The surface that this binder covered on its target, an IPExxxVDY family protein from a Flavobacteriales bacterium, was built from several stretches of chain. Short strands and their neighbouring loops presented aromatic rings among acidic side chains, flanked by an acidic segment near the N-terminus and by the hydrophobic C-terminal tip. The binder was a 70-residue, three-helix miniprotein that met this surface mainly with its third helix. Nothing was assayed: every structure and every effect on binding was a model's prediction.

Target sequence: MSKLVLELEYDFDFFLLGVSSHVANYRLAWGMNQQFELDLERVDDIDLSFGPQKKGKFSLYRFDDEESYTTFHLIANRCNFGYFIPELKQIDYFIQYWGPMSNKEMDNFKNELRKIPSVLTAIAINPKELKSRNNLLF

Starting binder sequence: SKEEEKARQQAQDLKTVIELKEGVANAGSDEELERLKEEALAAAKEAQGVYKYKARNVARKAKLILEENQ

Co-folded model of the target and the binder:
């Protein structure tokens, strides 16, 4: 295996969850902040091109914890022109976590997410299996 | 071009992260771990895109090892 292929294989050393929820991005971010004592704040949207003059904008919320060096991103899956990850149209939002996460911690995190009233489902996703996975490297 | 400049910076960021990660894995003292942690945090401030968070992961690993040694 070449050095380049091996390096690309390690680009996805974050954890990813998909969330189904009918509420707007700011309501889900607020719910997560209350549930987990985070400070998710809206930052610049993620831009993807959907053709000439079709720039899709996907909302992004971020919390950087400067004590633990961990980061949460809340990413919308829909924009006016399409999806951030089109193979997962049933997912409304992604949570991308740069930090430690054991299997036990992941299970607990999913369970706590489901306690947020606006969250219908929450599932762990292996980002390496996604066709559109490179969109997650913003 | 801007695209070529971005790609060059990302390649440098990747190289930096790999070197820091190897340094932490092979560190022989707490003093070396402290230096590598500080280098990783500095690299995170300069890195673009995901390499910022990959560098922060390296700093976190060094911090955890240092705390375990206490």
């Amino acid at each position: 295996m070449s050095k380049l292929v091996l390096e690309l294989e390690y680009d996805f050393d974050f954890f990813l969850l998909g969330v189904s929820s009918h509420v707007a991005n700011y309501r889900l971010a607020w719910g997560m902040n209350q549930q987990f004592e985070l400070d998710l704040e809206r930052v610049d949207d993620i831009d993807l091109s959907f053709g000439p003059q079709k720039k899709g904008k996907f909302s992004l919320y971020r919390f950087d914890d400067e004590e633990s060096y961990t980061t949460f991103h809340l990413i919308a899956n829909r924009c006016n022109f399409g999806y951030f990850i089109p193979e997962l149209k049933q997912i409304d939002y992604f949570i991308q976590y740069w930090g430690p996460m054991s299997n036990k911690e992941m299970d607990n995190f999913k369970n706590e997410l489901r306690k947020i009233p606006s969250v219908l489902t929450a599932i762990a996703i292996n980002p390496k299996e996604l066709k559109s996975r490179n969109n997650l490297l913003f | 071009s801007k695209e070529e400049e971005k790609a060059r910076q990302q390649a440098q960021d990747l190289k930096t992260v790999i070197e820091l990660k190897e340094g932490v894995a092979n560190a022989g003292s707490d003093e070396e771990l402290e230096r590598l942690k500080e280098e990783a945090l500095a690299a995170a401030k300069e890195a673009q895109g995901v390499y910022k968070y990959k560098a922060r992961n390296v700093a976190r690993k060094a911090k955890l090892i240092l705390e375990e040694n206490q």

Each round made one swap in the parent sequence, meaning the best binder found up to that point, and was judged against it.

The first round tried A59→E in the third helix, where alanine rested against the target's Y69. Our model estimated that the swap sharply diminished binding. The variant could not be placed reliably on the target, so no new contacts could be read. A carboxylate was probably unwelcome beside an aromatic ring in an already acidic neighbourhood.

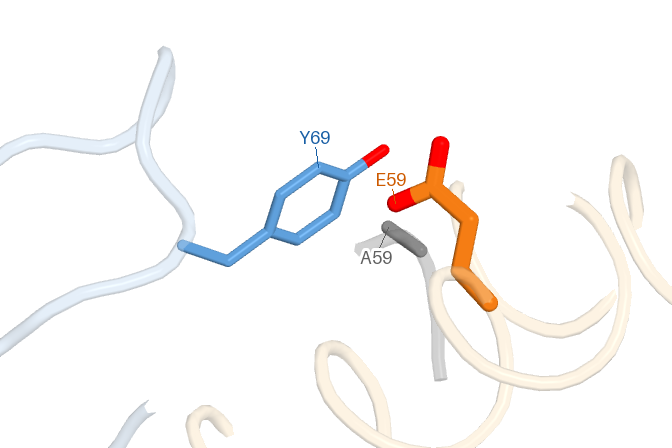
A59→E beside the target's Y69, with the old side chain in gray, the new one in orange and target residues in blue. Throughout, dashed lines are the polar contacts of just the one model drawn; only those that persist from model to model count as bonds in the text.

Next came R56→I. This third-helix arginine hydrogen-bonded to the target backbone at D65 and T70, formed a salt bridge with E66 and lay against Y69. The predicted binding call was essentially no change. Isoleucine kept only the Y69 contact, but new contacts elsewhere, including binder I18 against target L8, may have offset the lost polar bonds. The parent sequence stood.

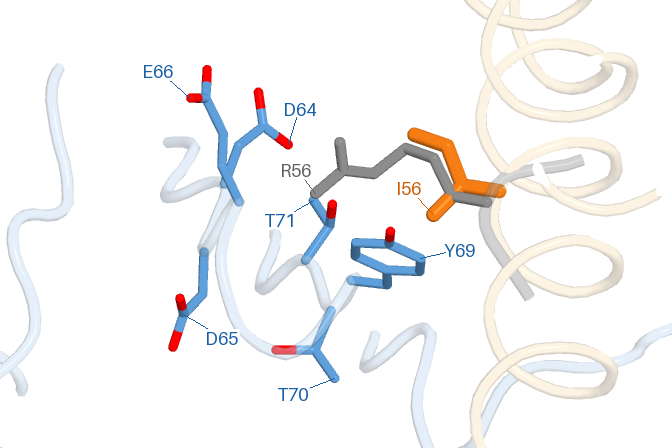
R56→I with the target's D65, E66, Y69 and T70.

G49→F altered the loop before the third helix, where glycine only grazed the target's F138. Model output pointed to impaired binding. The new ring did settle against F138, but binder K54 lost its contacts with target Y10 and D11. The loop may have needed glycine's flexibility more than it needed an aromatic partner.

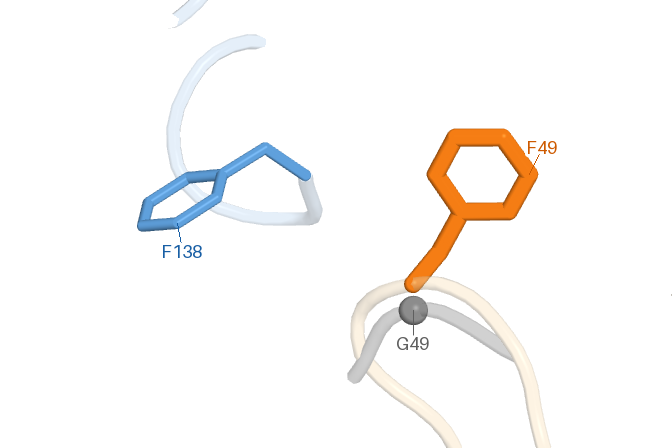
R to F contacts aside, G49→F is shown beside the target's F138.

The fourth round was R60→W. Arginine reached from the third helix across the target's S68, Y69, T70, G99 and P100, and hydrogen-bonded to the Y69 backbone. Our model estimated that the swap boosted binding, and the variant became the parent sequence. Tryptophan lay against Y69 and P100, and the binder resettled so that its R56 gained hydrogen bonds to the Y69 backbone and T71. A broad, rigid indole plausibly suited tyrosine and proline rings better than a flexible chain did.

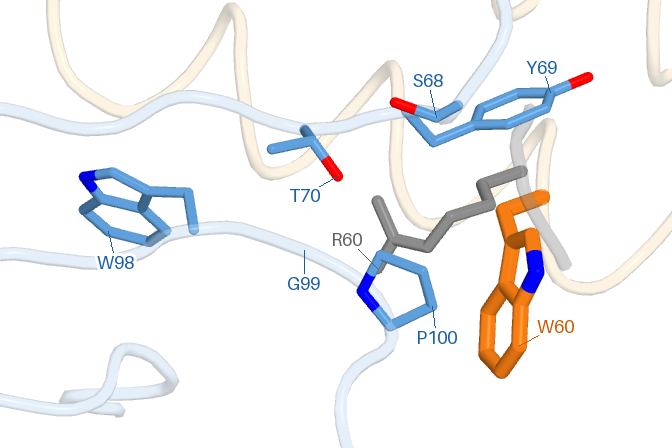
R60→W among the target's S68, Y69, T70, G99 and P100.

Y53→I changed a third-helix tyrosine that, in the new parent, touched the target's T71, H73 and W98 and hydrogen-bonded to H73. The computed call was a large loss of binding. Isoleucine still reached T71 and W98, but it left H73 and the binder moved. A branched, wholly nonpolar side chain may have fitted this partly polar spot poorly.

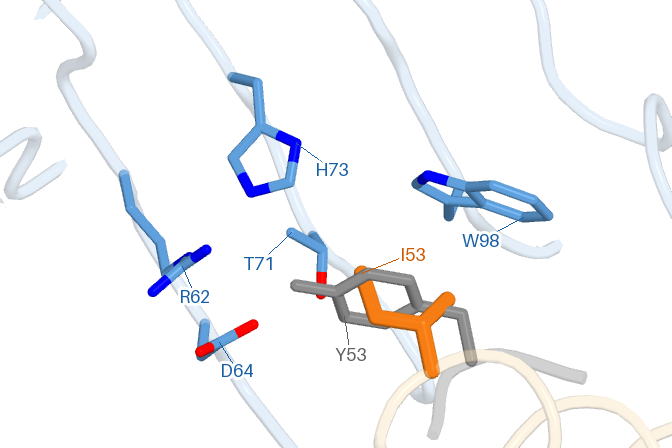
Y53→I facing the target's T71, H73 and W98.

D30→S concerned a second-helix aspartate with no lasting contact to the target. Model output showed binding more or less unaltered. Serine likewise stayed clear of the interface, which probably explained the indifference, and the swap was not kept.

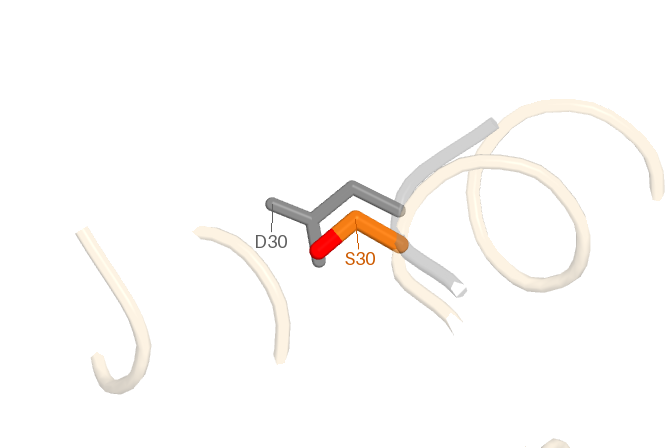
D30→S, with no target residue near enough to be drawn.

W60→H replaced the tryptophan lying against the target's Y69 and P100. Our model estimated that this diminished binding. Histidine held on to Y69 but no longer reached P100, suggesting that a small, polar ring could not span the two.

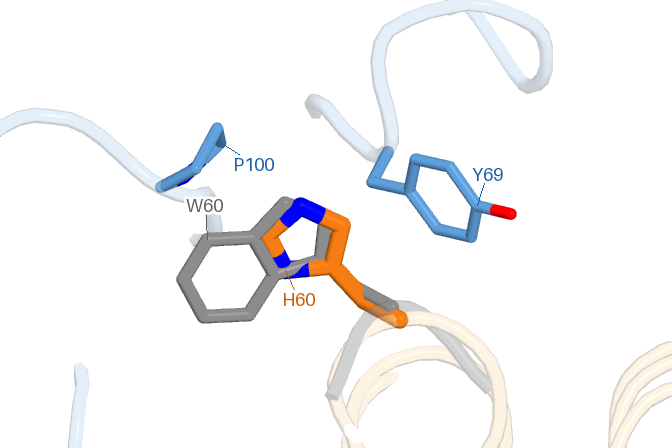
W60→H with the target's Y69 and P100.

K54→P changed a third-helix lysine that touched the target's L8, hydrogen-bonded to the D11 backbone and paired with D13. The predicted call was a loss of binding. Proline made contact with target Y10 and W98, but the lysine's polar links vanished, as did the bond from binder Y53 to target H73. Both the missing charge and proline's tendency to distort a helix could have contributed.

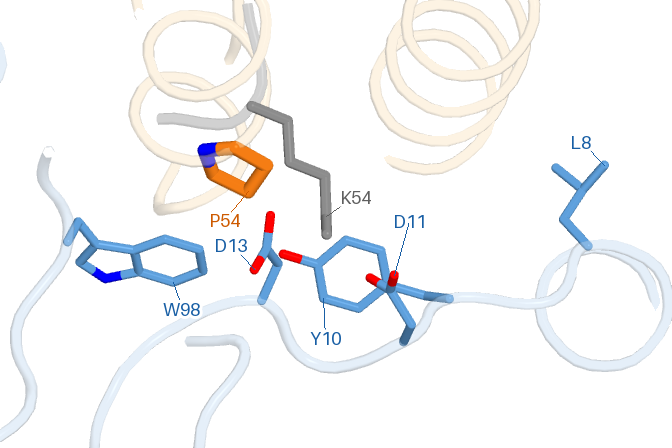
K54→P near the target's L8, Y10, D11, D13 and W98.

L41→Y enlarged a second-helix leucine that only brushed the target's Y69. Model output indicated impaired binding. The new tyrosine met Y69, while binder K63 lost its own contact with that ring. The swap may simply have crowded a well-attended residue, although hydrogen bonds gained elsewhere left the explanation uncertain.

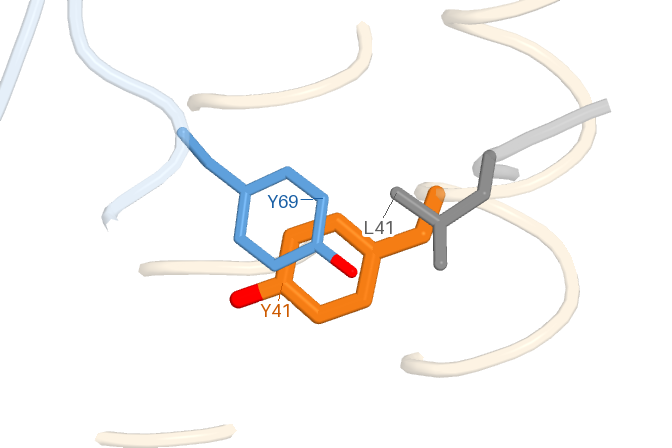
L41→Y beside the target's Y69.

The tenth round made V50→I at the start of the third helix. Valine sat against the target's W98 and L137, and its backbone hydrogen-bonded to that of F138. Our model estimated little change in binding. Isoleucine preserved the two hydrophobic contacts without the backbone bond, so the extra carbon apparently bought nothing. Valine was retained.

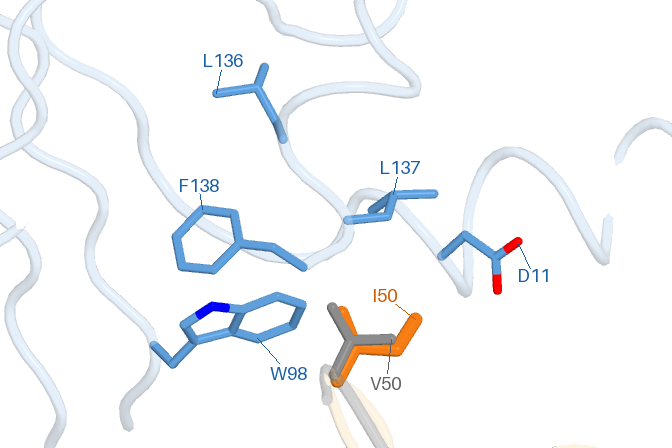
V50→I with the target's W98, L137 and F138.

Y53→N returned to the tyrosine that touched the target's T71, H73 and W98 and hydrogen-bonded to H73. The computed binding call was a gain, and this variant became the parent sequence. Asparagine touched only W98, but binder K54 acquired a salt bridge with target D11, N57 bonded to the target's D13 backbone, and L41 closed in on Y69. A compact polar residue may have let its neighbours seat better. Since isoleucine had fared so poorly here, shrinking the side chain could not be the whole reason.

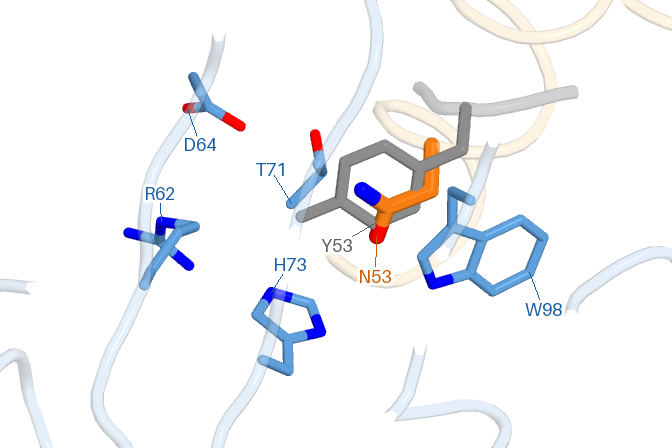
Y53→N facing the target's T71, H73 and W98.

W60→T removed the indole, which by then covered the target's Y69, G99 and P100. Model output showed severely impaired binding. Threonine reached P100 alone. Together with the histidine result, this suggested that the position needed a side chain long enough to bridge Y69 and P100.

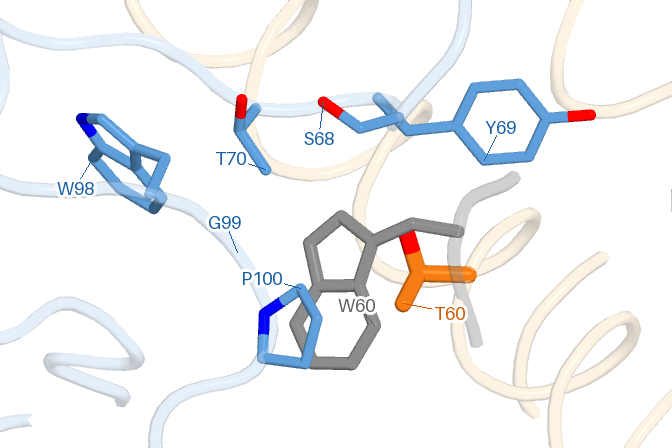
W60→T among the target's Y69, G99 and P100.

A59→Y put a large ring in place of the alanine next to the target's Y69. Our model estimated that binding scarcely changed, and the swap was set aside. Tyrosine took up the Y69 contact, while binder W60 lost touch with Y69 and G99, a possible trade of one contact for another. Since bulk was tolerated, glutamate's earlier penalty more likely came from its charge.

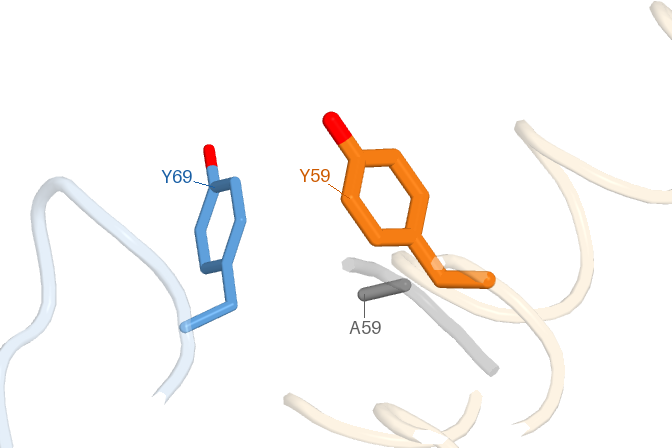
A59→Y beside the target's Y69.

K61→G removed a third-helix lysine that formed a salt bridge with the target's D13. The predicted call was a loss of binding. Glycine made no lasting contact, and although binder K54 and N57 engaged D13 instead, they apparently did not compensate. Glycine may also have loosened the helix.

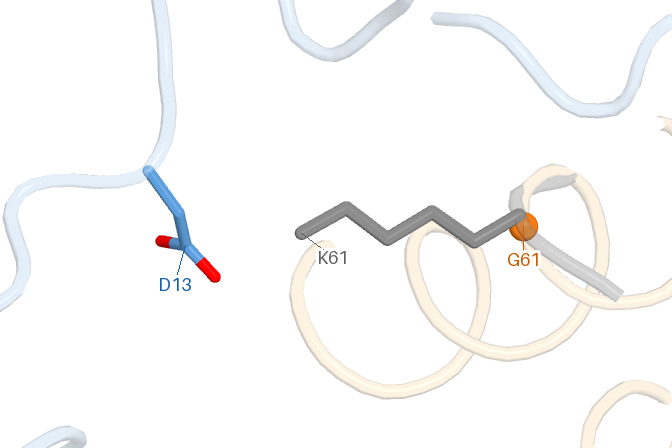
K61→G near the target's D13.

R56→E reversed the charge of an arginine that touched the target's D64 and Y69, paired with E66, and hydrogen-bonded to T71 and the backbone of D65 and T70. Model output indicated impaired binding. Only the Y69 contact survived. Isoleucine had shed polar bonds here without a clear cost, albeit in an earlier parent, so the likelier trouble was a negative charge facing the acidic run from D64 to E66.

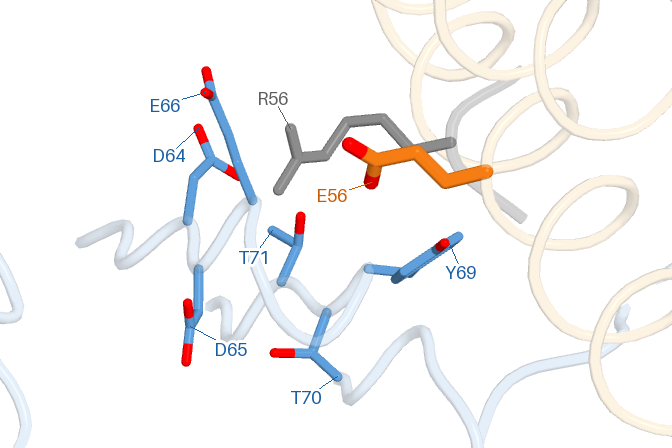
R56→E with the target's D64, D65, E66, Y69, T70 and T71.

Y51→F took the hydroxyl from a third-helix tyrosine that only skimmed the target's E9. Our model estimated about the same binding. Phenylalanine had no persistent partner, and the bridge from binder K54 to target D11 lapsed without evident penalty. The hydroxyl seemed dispensable, but the parent sequence stayed.

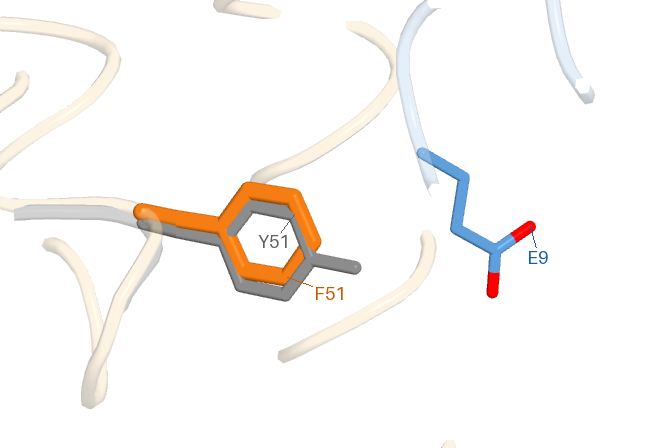
Y51→F near the target's E9.

N57→D changed a third-helix asparagine that hydrogen-bonded to the backbone of the target's D13. The computed binding call was a large loss. Aspartate has nearly the same shape, but it lacks the amide's hydrogen-bond donor, and it placed a negative charge close to that of D13. An attraction had probably become a repulsion.

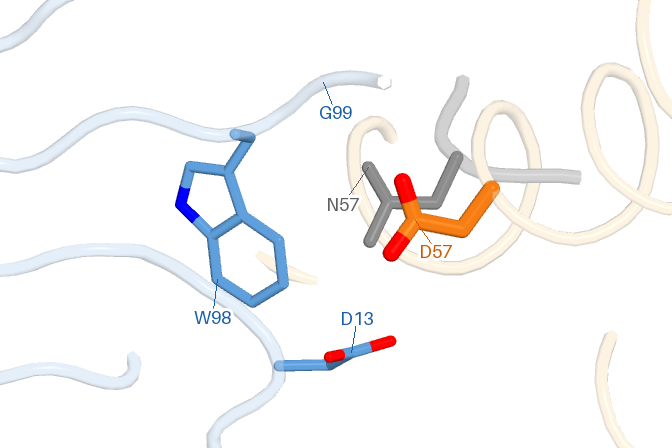
N57→D with the target's D13, W98 and G99.

V50→I was then tried in the parent carrying N53, where valine still touched the target's W98 and L137 and bonded to the F138 backbone. This time, model output showed impaired binding. Isoleucine kept all of these and added packing against F138, while binder K54 lost its bridge to target D11. That bridge had lapsed harmlessly with Y51→F, so the contacts did not explain the result well.

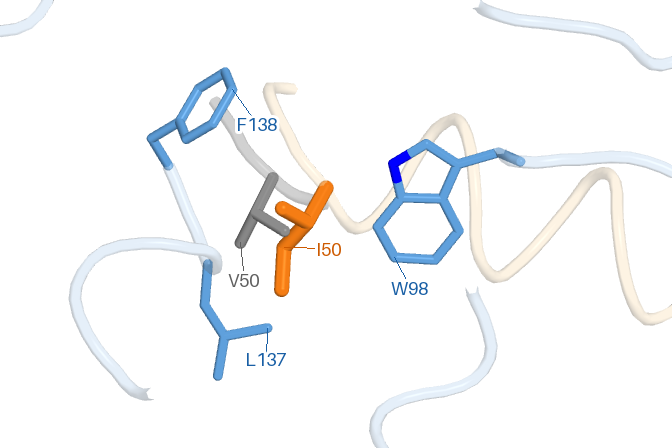
V50→I in the N53 parent, with the target's W98, L137 and F138.

L14→A trimmed a first-helix leucine that lay against the target's L8 and E9. Our model estimated that binding was largely unchanged, and the swap was not adopted. Alanine lost those contacts, and binder E22 parted from target L4, which suggested that this edge of the interface contributed little.

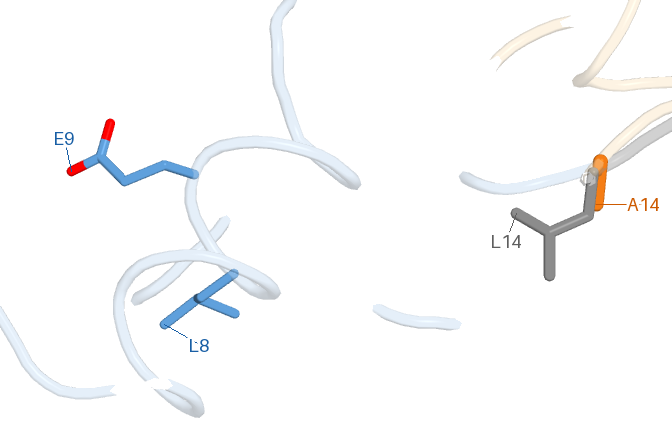
L14→A near the target's L8 and E9.

The best design overall carried R60→W and Y53→N. It was predicted to bind far better than the starting binder, with a confidently modelled interface.

Final binder sequence: SKEEEKARQQAQDLKTVIELKEGVANAGSDEELERLKEEALAAAKEAQGVYKNKARNVAWKAKLILEENQ

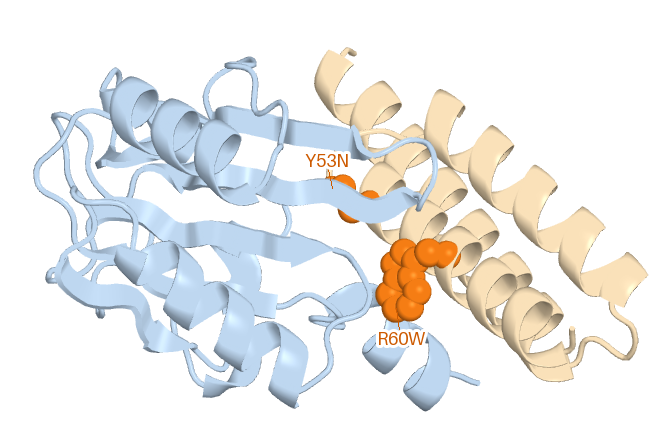
The whole final complex, with the target in pale blue, the binder in pale orange and the side chains that differ from the start as orange spheres.

What the predictions favored was a third helix that combined ring packing with respect for the target's negative charge. Binder position 60 did best with a broad aromatic side chain spanning the target's Y69 and P100. Position 53, beside target W98, preferred a small polar amide to tyrosine, and either to isoleucine. Valine sufficed at 50 against the target's W98 and L137. Towards the target's D11 and D13, the favored arrangement was lysine at 54 and 61 with a neutral hydrogen-bond donor at 57. Arginine at 56 complemented the target's D64 to E66, although isoleucine was tolerated there.

The predictions disfavored acidic residues at binder positions 56, 57 and 59, smaller side chains at 60, proline at 54 and glycine at 61. They also argued against aromatic bulk at 41 and 49, where additional contact with the target came with weaker modelled binding.